Editing a minibinder against a plasmid maintenance system killer protein

Our target is the plasmid maintenance system killer protein from Actinomycetes, possibly a single domain of it: MRVLFENEELQRAAEDPSYKPKRWSSDILKAYRRKIQFLRSAADERDLRALRSLNLEQLKGDRFGTSSIRLNKQYRLILKFLTEEDGRVVVVIELVDYH

We start from this 74-residue minibinder: NLSFAERARAFEERNAPRVRAWLEANGYEGVTIEDILPYIEDGRPVVDVELIDKDGDPESLELDPEEYEKYENQ

A model of the two together, with the target as the first chain:
């Protein structure tokens, strides 16, 4: 899928090898970049749903219309899926504490 | 054309026996493998092993294929 980012920090963390967000551990940054590679490689959310370790979930309430995938035992990545003329697109919205 | 998920499943099936043997030999007892995924880091092939540990917590390991290829699933 084509991957878009909600903000500049998320985009730089994915695309600039020299950038590390100050609040992110090295382990979180590595997990994040690995998951971005999976998003880029997947054709749509069916490919993501087939990977057990991602634990793809649709969200409810205030986050209705979004989904999440697991980064590690503490954090999830909030996503939104869109359809455009040239295919399925995923928007990376934010990193959130799973607890 | 095979999807990313289909290629990942085939890779897991091919590599899981030796990865399990490596895990047991290296102190990862009572774990459940969720995925075994090929990954490129700095232009080199690595293997990402996503597992659930004995306490139910997810854990991610990075292995060089050469580290586990020498193990046998007996």
């Amino acid at each position: 899928m084509r991957v878009l980012f909600e903000n500049e920090e998320l985009q730089r963390a994915a695309e600039d090898p020299s950038y590390k967000p100050k609040r992110w551990s090295s382990d979180i940054l590595k997990a994040y970049r690995r998951k971005i590679q999976f998003l880029r490689s997947a054709a749509d959310e069916r490919d993501l749903r087939a990977l057990r370790s991602l634990n793809l979930e649709q969200l409810k309430g205030d986050r209705f219309g979004t989904s999440s995938i697991r980064l590690n035992k503490q954090y999830r990545l909030i996503l939104k899926f869109l359809t455009e003329e040239d295919g399925r697109v995923v928007v990376v919205i934010e990193l959130v504490d799973y607890h | 054309n095979l999807s990313f998920a289909e290629r990942a499943r085939a890779f897991e099936e091919r590599n899981a026996p030796r990865v399990r043997a490596w895990l047991e030999a290296n102190g990862y007892e009572g774990v459940t493998i969720e995925d075994i995924l090929p990954y490129i880091e700095d232009g080199r092939p690595v293997v990402d092993v996503e597992l659930i540990d004995k306490d139910g917590d997810p854990e991610s390991l990075e292995l060089d294929p050469e580290e586990y290829e020498k193990y046998e699933n007996q």

The site is largely helical. Target residues F38, A42 and L51 offer nonpolar surface, with Q37, S41, D47 and S53 supplying polar groups and R34, K35, R52, R70 and K73 supplying positive charge. The binder meets it with its first helix and three strands. All the structures and outcomes we discuss are model predictions rather than laboratory measurements.

We edit the binder and compare each candidate with the incumbent, the best design so far.

We begin with F4Y, in the first helix, and predicted affinity rises sharply. Phenylalanine rests against target S41, A42 and L51; tyrosine keeps those contacts and also reaches D47. An aromatic ring with a polar tip plausibly suits this partly nonpolar, partly polar patch. This candidate becomes the incumbent.

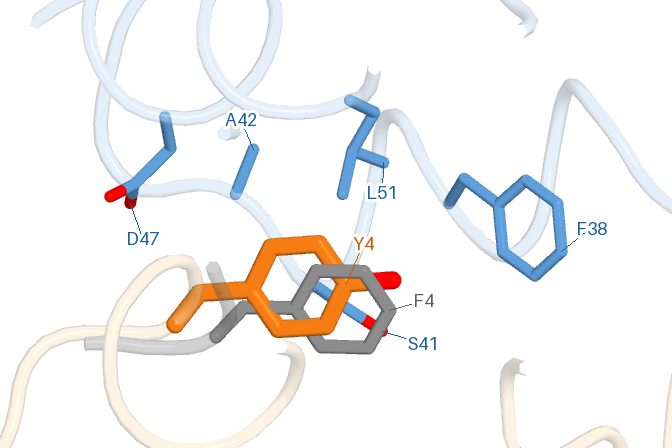
F4Y beside target F38, S41, A42, D47 and L51, with the old side chain gray, the new one orange and target residues blue. Here and below, any dashes link polar atoms that lie close in one sampled model; only those that persist from model to model count as bonds in the text.

T32E, in the first strand, leaves predicted binding essentially unchanged. Neither threonine nor glutamate keeps up a contact with the target, so the added charge seems to find no partner. The incumbent stays.

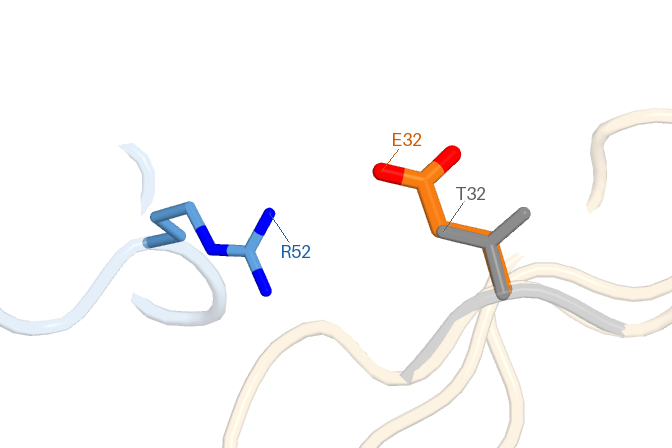
T32E, shown with target R52.

With Y39K, also in the first strand, we expect a much weaker binder. Tyrosine lies against target R34 and Q37. Lysine gives that up and brings a positive charge near R34, while the backbone hydrogen bond from binder I40 to target Q37 disappears. Repulsion and lost packing probably both contribute.

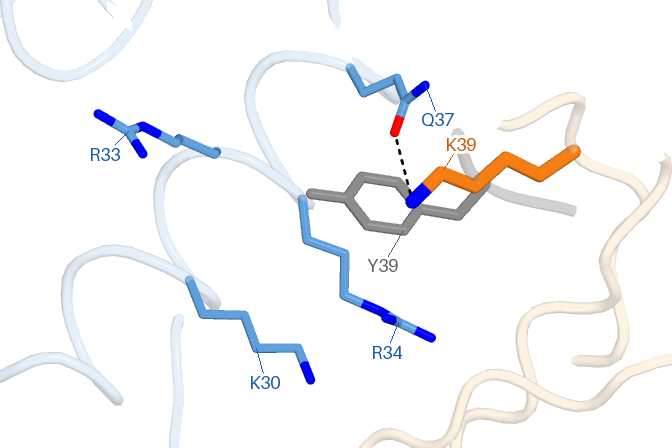
Y39K among target K30, R33, R34 and Q37.

E34L is predicted to impair binding severely. In the first strand, the binder's glutamate touches target R52 and S53 and forms a salt bridge with R70. Leucine stays against R52 and S53 and makes a backbone hydrogen bond to R52, but cannot pair with R70. Farther away, binder Y4 loses touch with target A42 and L51, so we cannot simply blame the missing bridge.

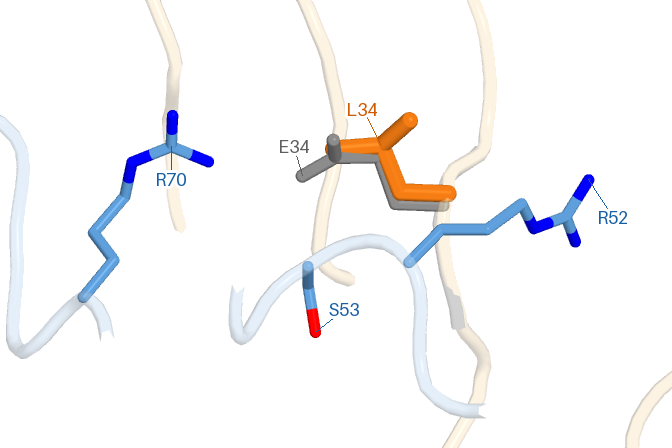
E34L with target R52, S53 and R70.

For D48F, in the second strand, predicted affinity falls. Aspartate contacts target R34 and F38 and forms a salt bridge with the arginine. Phenylalanine merely leans on R34, and binder I40 loses its hydrogen bond to target Q37. A large nonpolar ring appears ill suited to this charged spot.

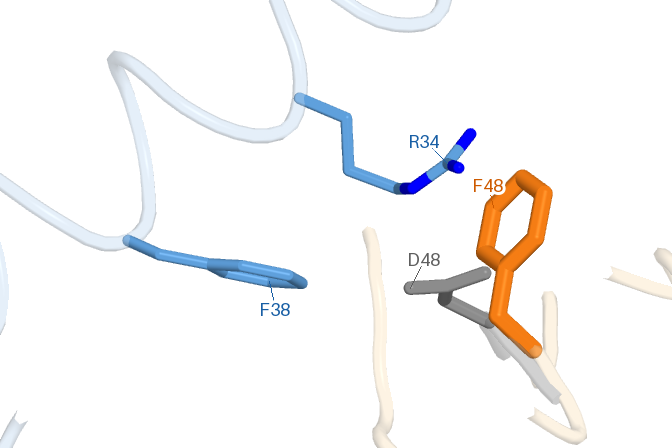
D48F next to target R34 and F38.

E62Q, in the third strand, is expected to be a stronger binder. Glutamate forms a salt bridge with target K30, whereas neutral glutamine settles against R34. Elsewhere, binder E50 and S60 lose polar links to R34, and the contacts offer no clear explanation for the gain. The incumbent now carries F4Y+E62Q.

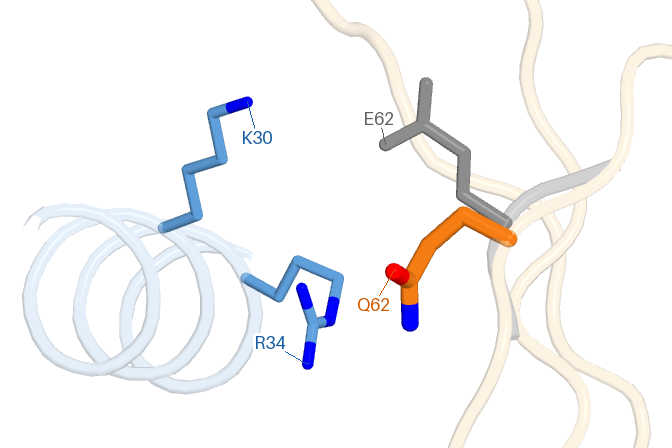
E62Q near target K30 and R34.

On this new background we try E34L again, and predicted affinity holds about level. Leucine gives up the salt bridge to target R70 but preserves the backbone hydrogen bond to R52 and the contacts with R52 and S53. This time binder Y4 keeps its partners. The bridge looks dispensable here, and we see that one edit can fare differently in closely related designs. We retain glutamate.

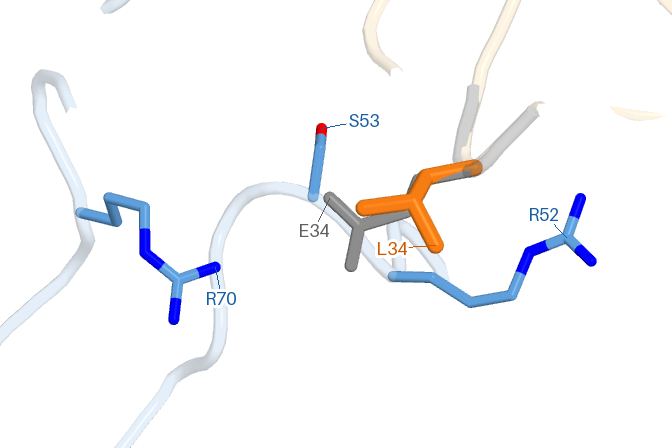
E34L on the F4Y+E62Q background, with target R52, S53 and R70.

R14E reverses a charge in the first helix, with no appreciable effect on predicted binding. Neither side chain has a lasting partner on the target, which probably explains the indifference.

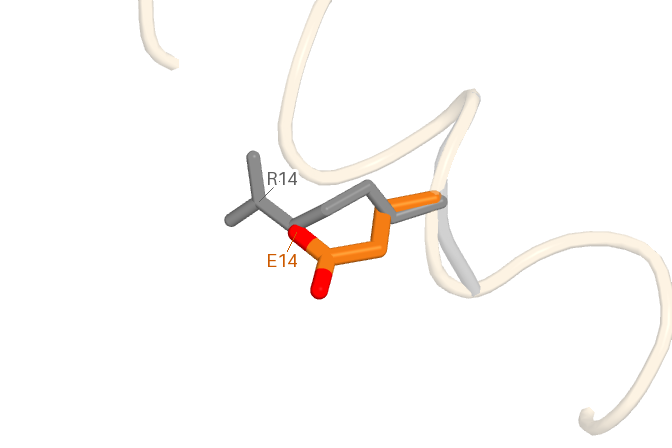
R14E, with no target residue close enough to draw.

Predicted affinity falls steeply with S60R, in the third strand. The small serine only grazes target R34. Arginine presses against it, positive charge beside positive charge, and binder D48 and Q62 both lose their packing against R34. The likely cost is repulsion together with crowding.

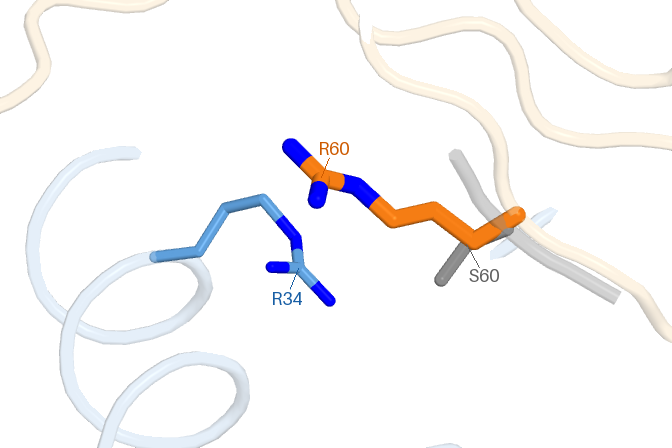
S60R alongside target R34.

D35M, in the first strand, is expected to be a far weaker binder. Aspartate nestles against target L51 and S53, hydrogen bonding to the backbone of R52 and S53 and to the S53 side chain. With methionine, the predicted arrangement is too uncertain for us to read new contacts. Methionine lacks the carboxylate oxygens that accept those bonds, which suggests that the aspartate is an anchor.

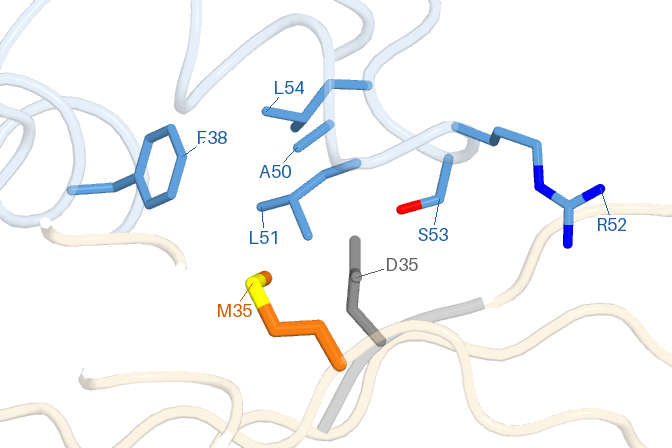
D35M with target F38, A50, L51, R52, S53 and L54.

D48S is predicted to bind about as well as the incumbent. Serine trades aspartate's salt bridge with target R34 for a hydrogen bond, and binder S60 also bonds to that arginine, although binder E50 loses its bridge to target K35. A short polar group seems sufficient, even without charge. We keep the aspartate.

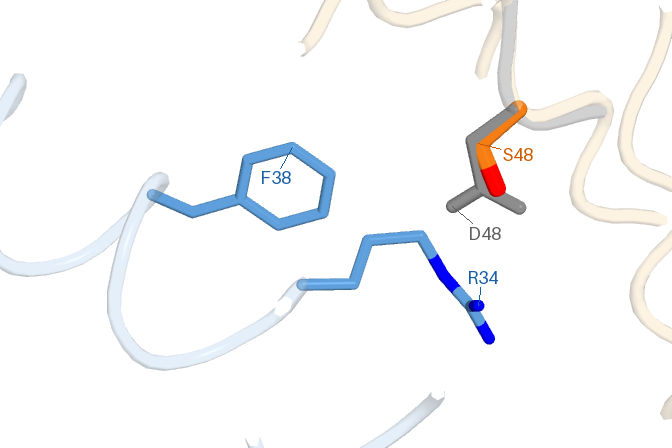
D48S beside target R34 and F38.

N15H, in the first helix, makes little difference to predicted affinity. Histidine, like the asparagine it replaces, has no consistent contact with the target, and the incumbent stands.

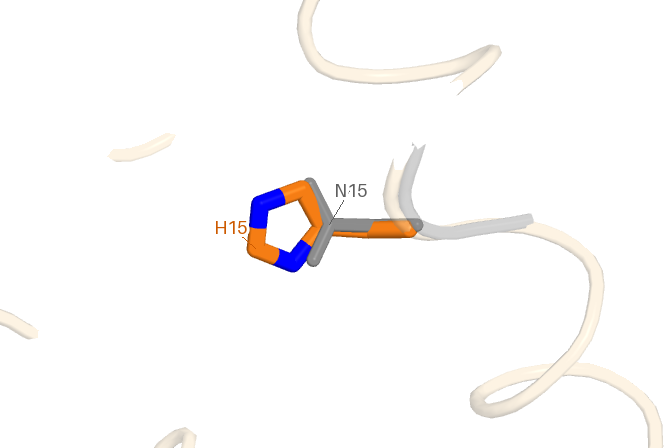
N15H, with no target residue near enough to show.

D48E is predicted to impair binding greatly. Glutamate keeps aspartate's contact and salt bridge with target R34, and adds contact with F38 and a bridge to K35. These richer contacts do not account for the outcome. Perhaps the longer side chain fits awkwardly, an inference consistent with serine being tolerated here and phenylalanine faring worse.

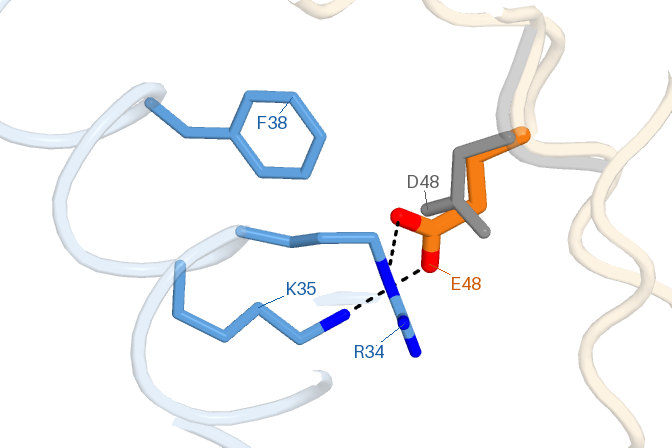
D48E among target R34, K35 and F38.

With Y4N, predicted affinity drops a long way. Tyrosine spans target S41, A42, D47 and L51, while asparagine reaches only D47, forming a hydrogen bond. Neighboring binder A5 also loses its hold on D47. A polar group alone apparently cannot replace the broad surface of the ring.

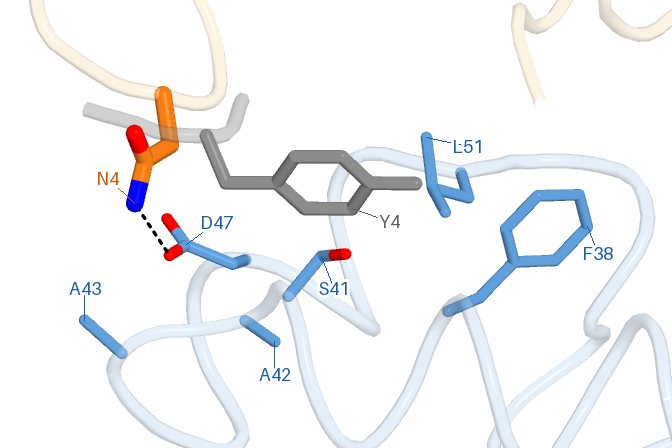
Y4N with target F38, S41, A42, A43, D47 and L51.

A5R, next door in the helix, leaves predicted binding much as it was. Alanine touches target D47 and makes a backbone hydrogen bond to it. Arginine keeps both, adds a salt bridge to D47 and reaches A50, but also approaches the positive target R46. Attraction and repulsion may cancel, and alanine stays.

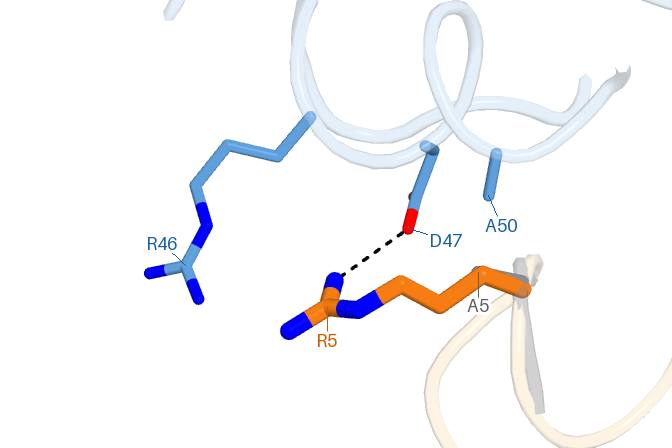
A5R near target R46, D47 and A50.

E34T is likewise neutral for predicted affinity. Threonine loses glutamate's salt bridge to target R70 and its packing against R52, yet still touches S53 and makes the backbone hydrogen bond to R52. As with leucine on this background, the side chain's charge seems to matter little.

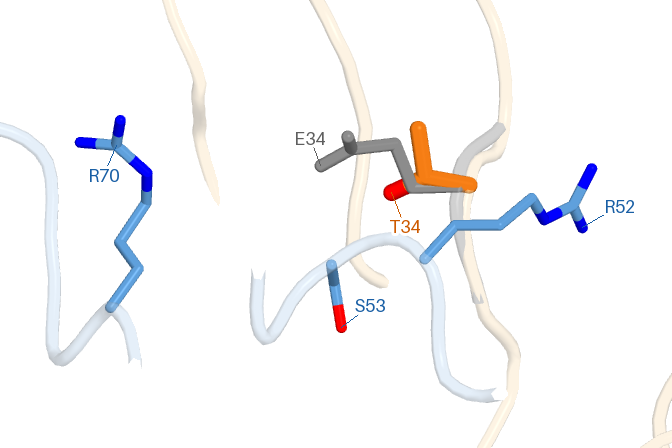
E34T with target R52, S53 and R70.

Our best design is therefore F4Y+E62Q, which has a confidently modelled interface and is expected to be a much stronger binder than the starting design.

Its sequence is: NLSYAERARAFEERNAPRVRAWLEANGYEGVTIEDILPYIEDGRPVVDVELIDKDGDPESLQLDPEEYEKYENQ

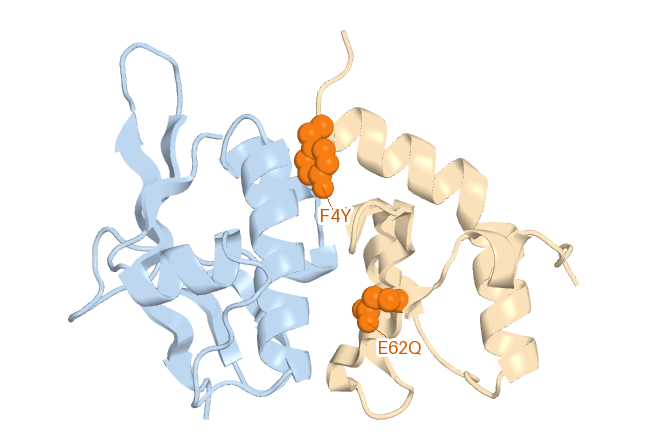
The whole final complex, with the target pale blue, the binder pale orange and the edited side chains Y4 and Q62 as orange spheres.

So what does this target want? The predictions favor an aromatic ring at binder position 4, with tyrosine the best of those tried, covering target S41, A42, D47 and L51. They favor aspartate at binder position 35, hydrogen bonded to target R52 and S53, and tyrosine at 39, against target R34 and Q37. Around that same arginine, they favor a short polar side chain at binder position 48, serine over arginine at 60, and glutamine over glutamate at 62.

Binder L37 against target F38 and L51, and the salt bridges from binder E12 and E50 to target R52 and K35, also belong to the modelled interface, though no edit tests them. Binder positions 5, 14, 15 and 32 accept the edits tried, without predicted gain. Position 34 tolerates losing its charge once Q62 is present, but glutamate remains the safer choice.

The predictions argue against placing positive charge near target R34, lengthening or enlarging binder residue 48, and removing the ring at 4 or the carboxylate at 35. They also caution us that an extra salt bridge, even on this positively charged surface, need not raise predicted affinity.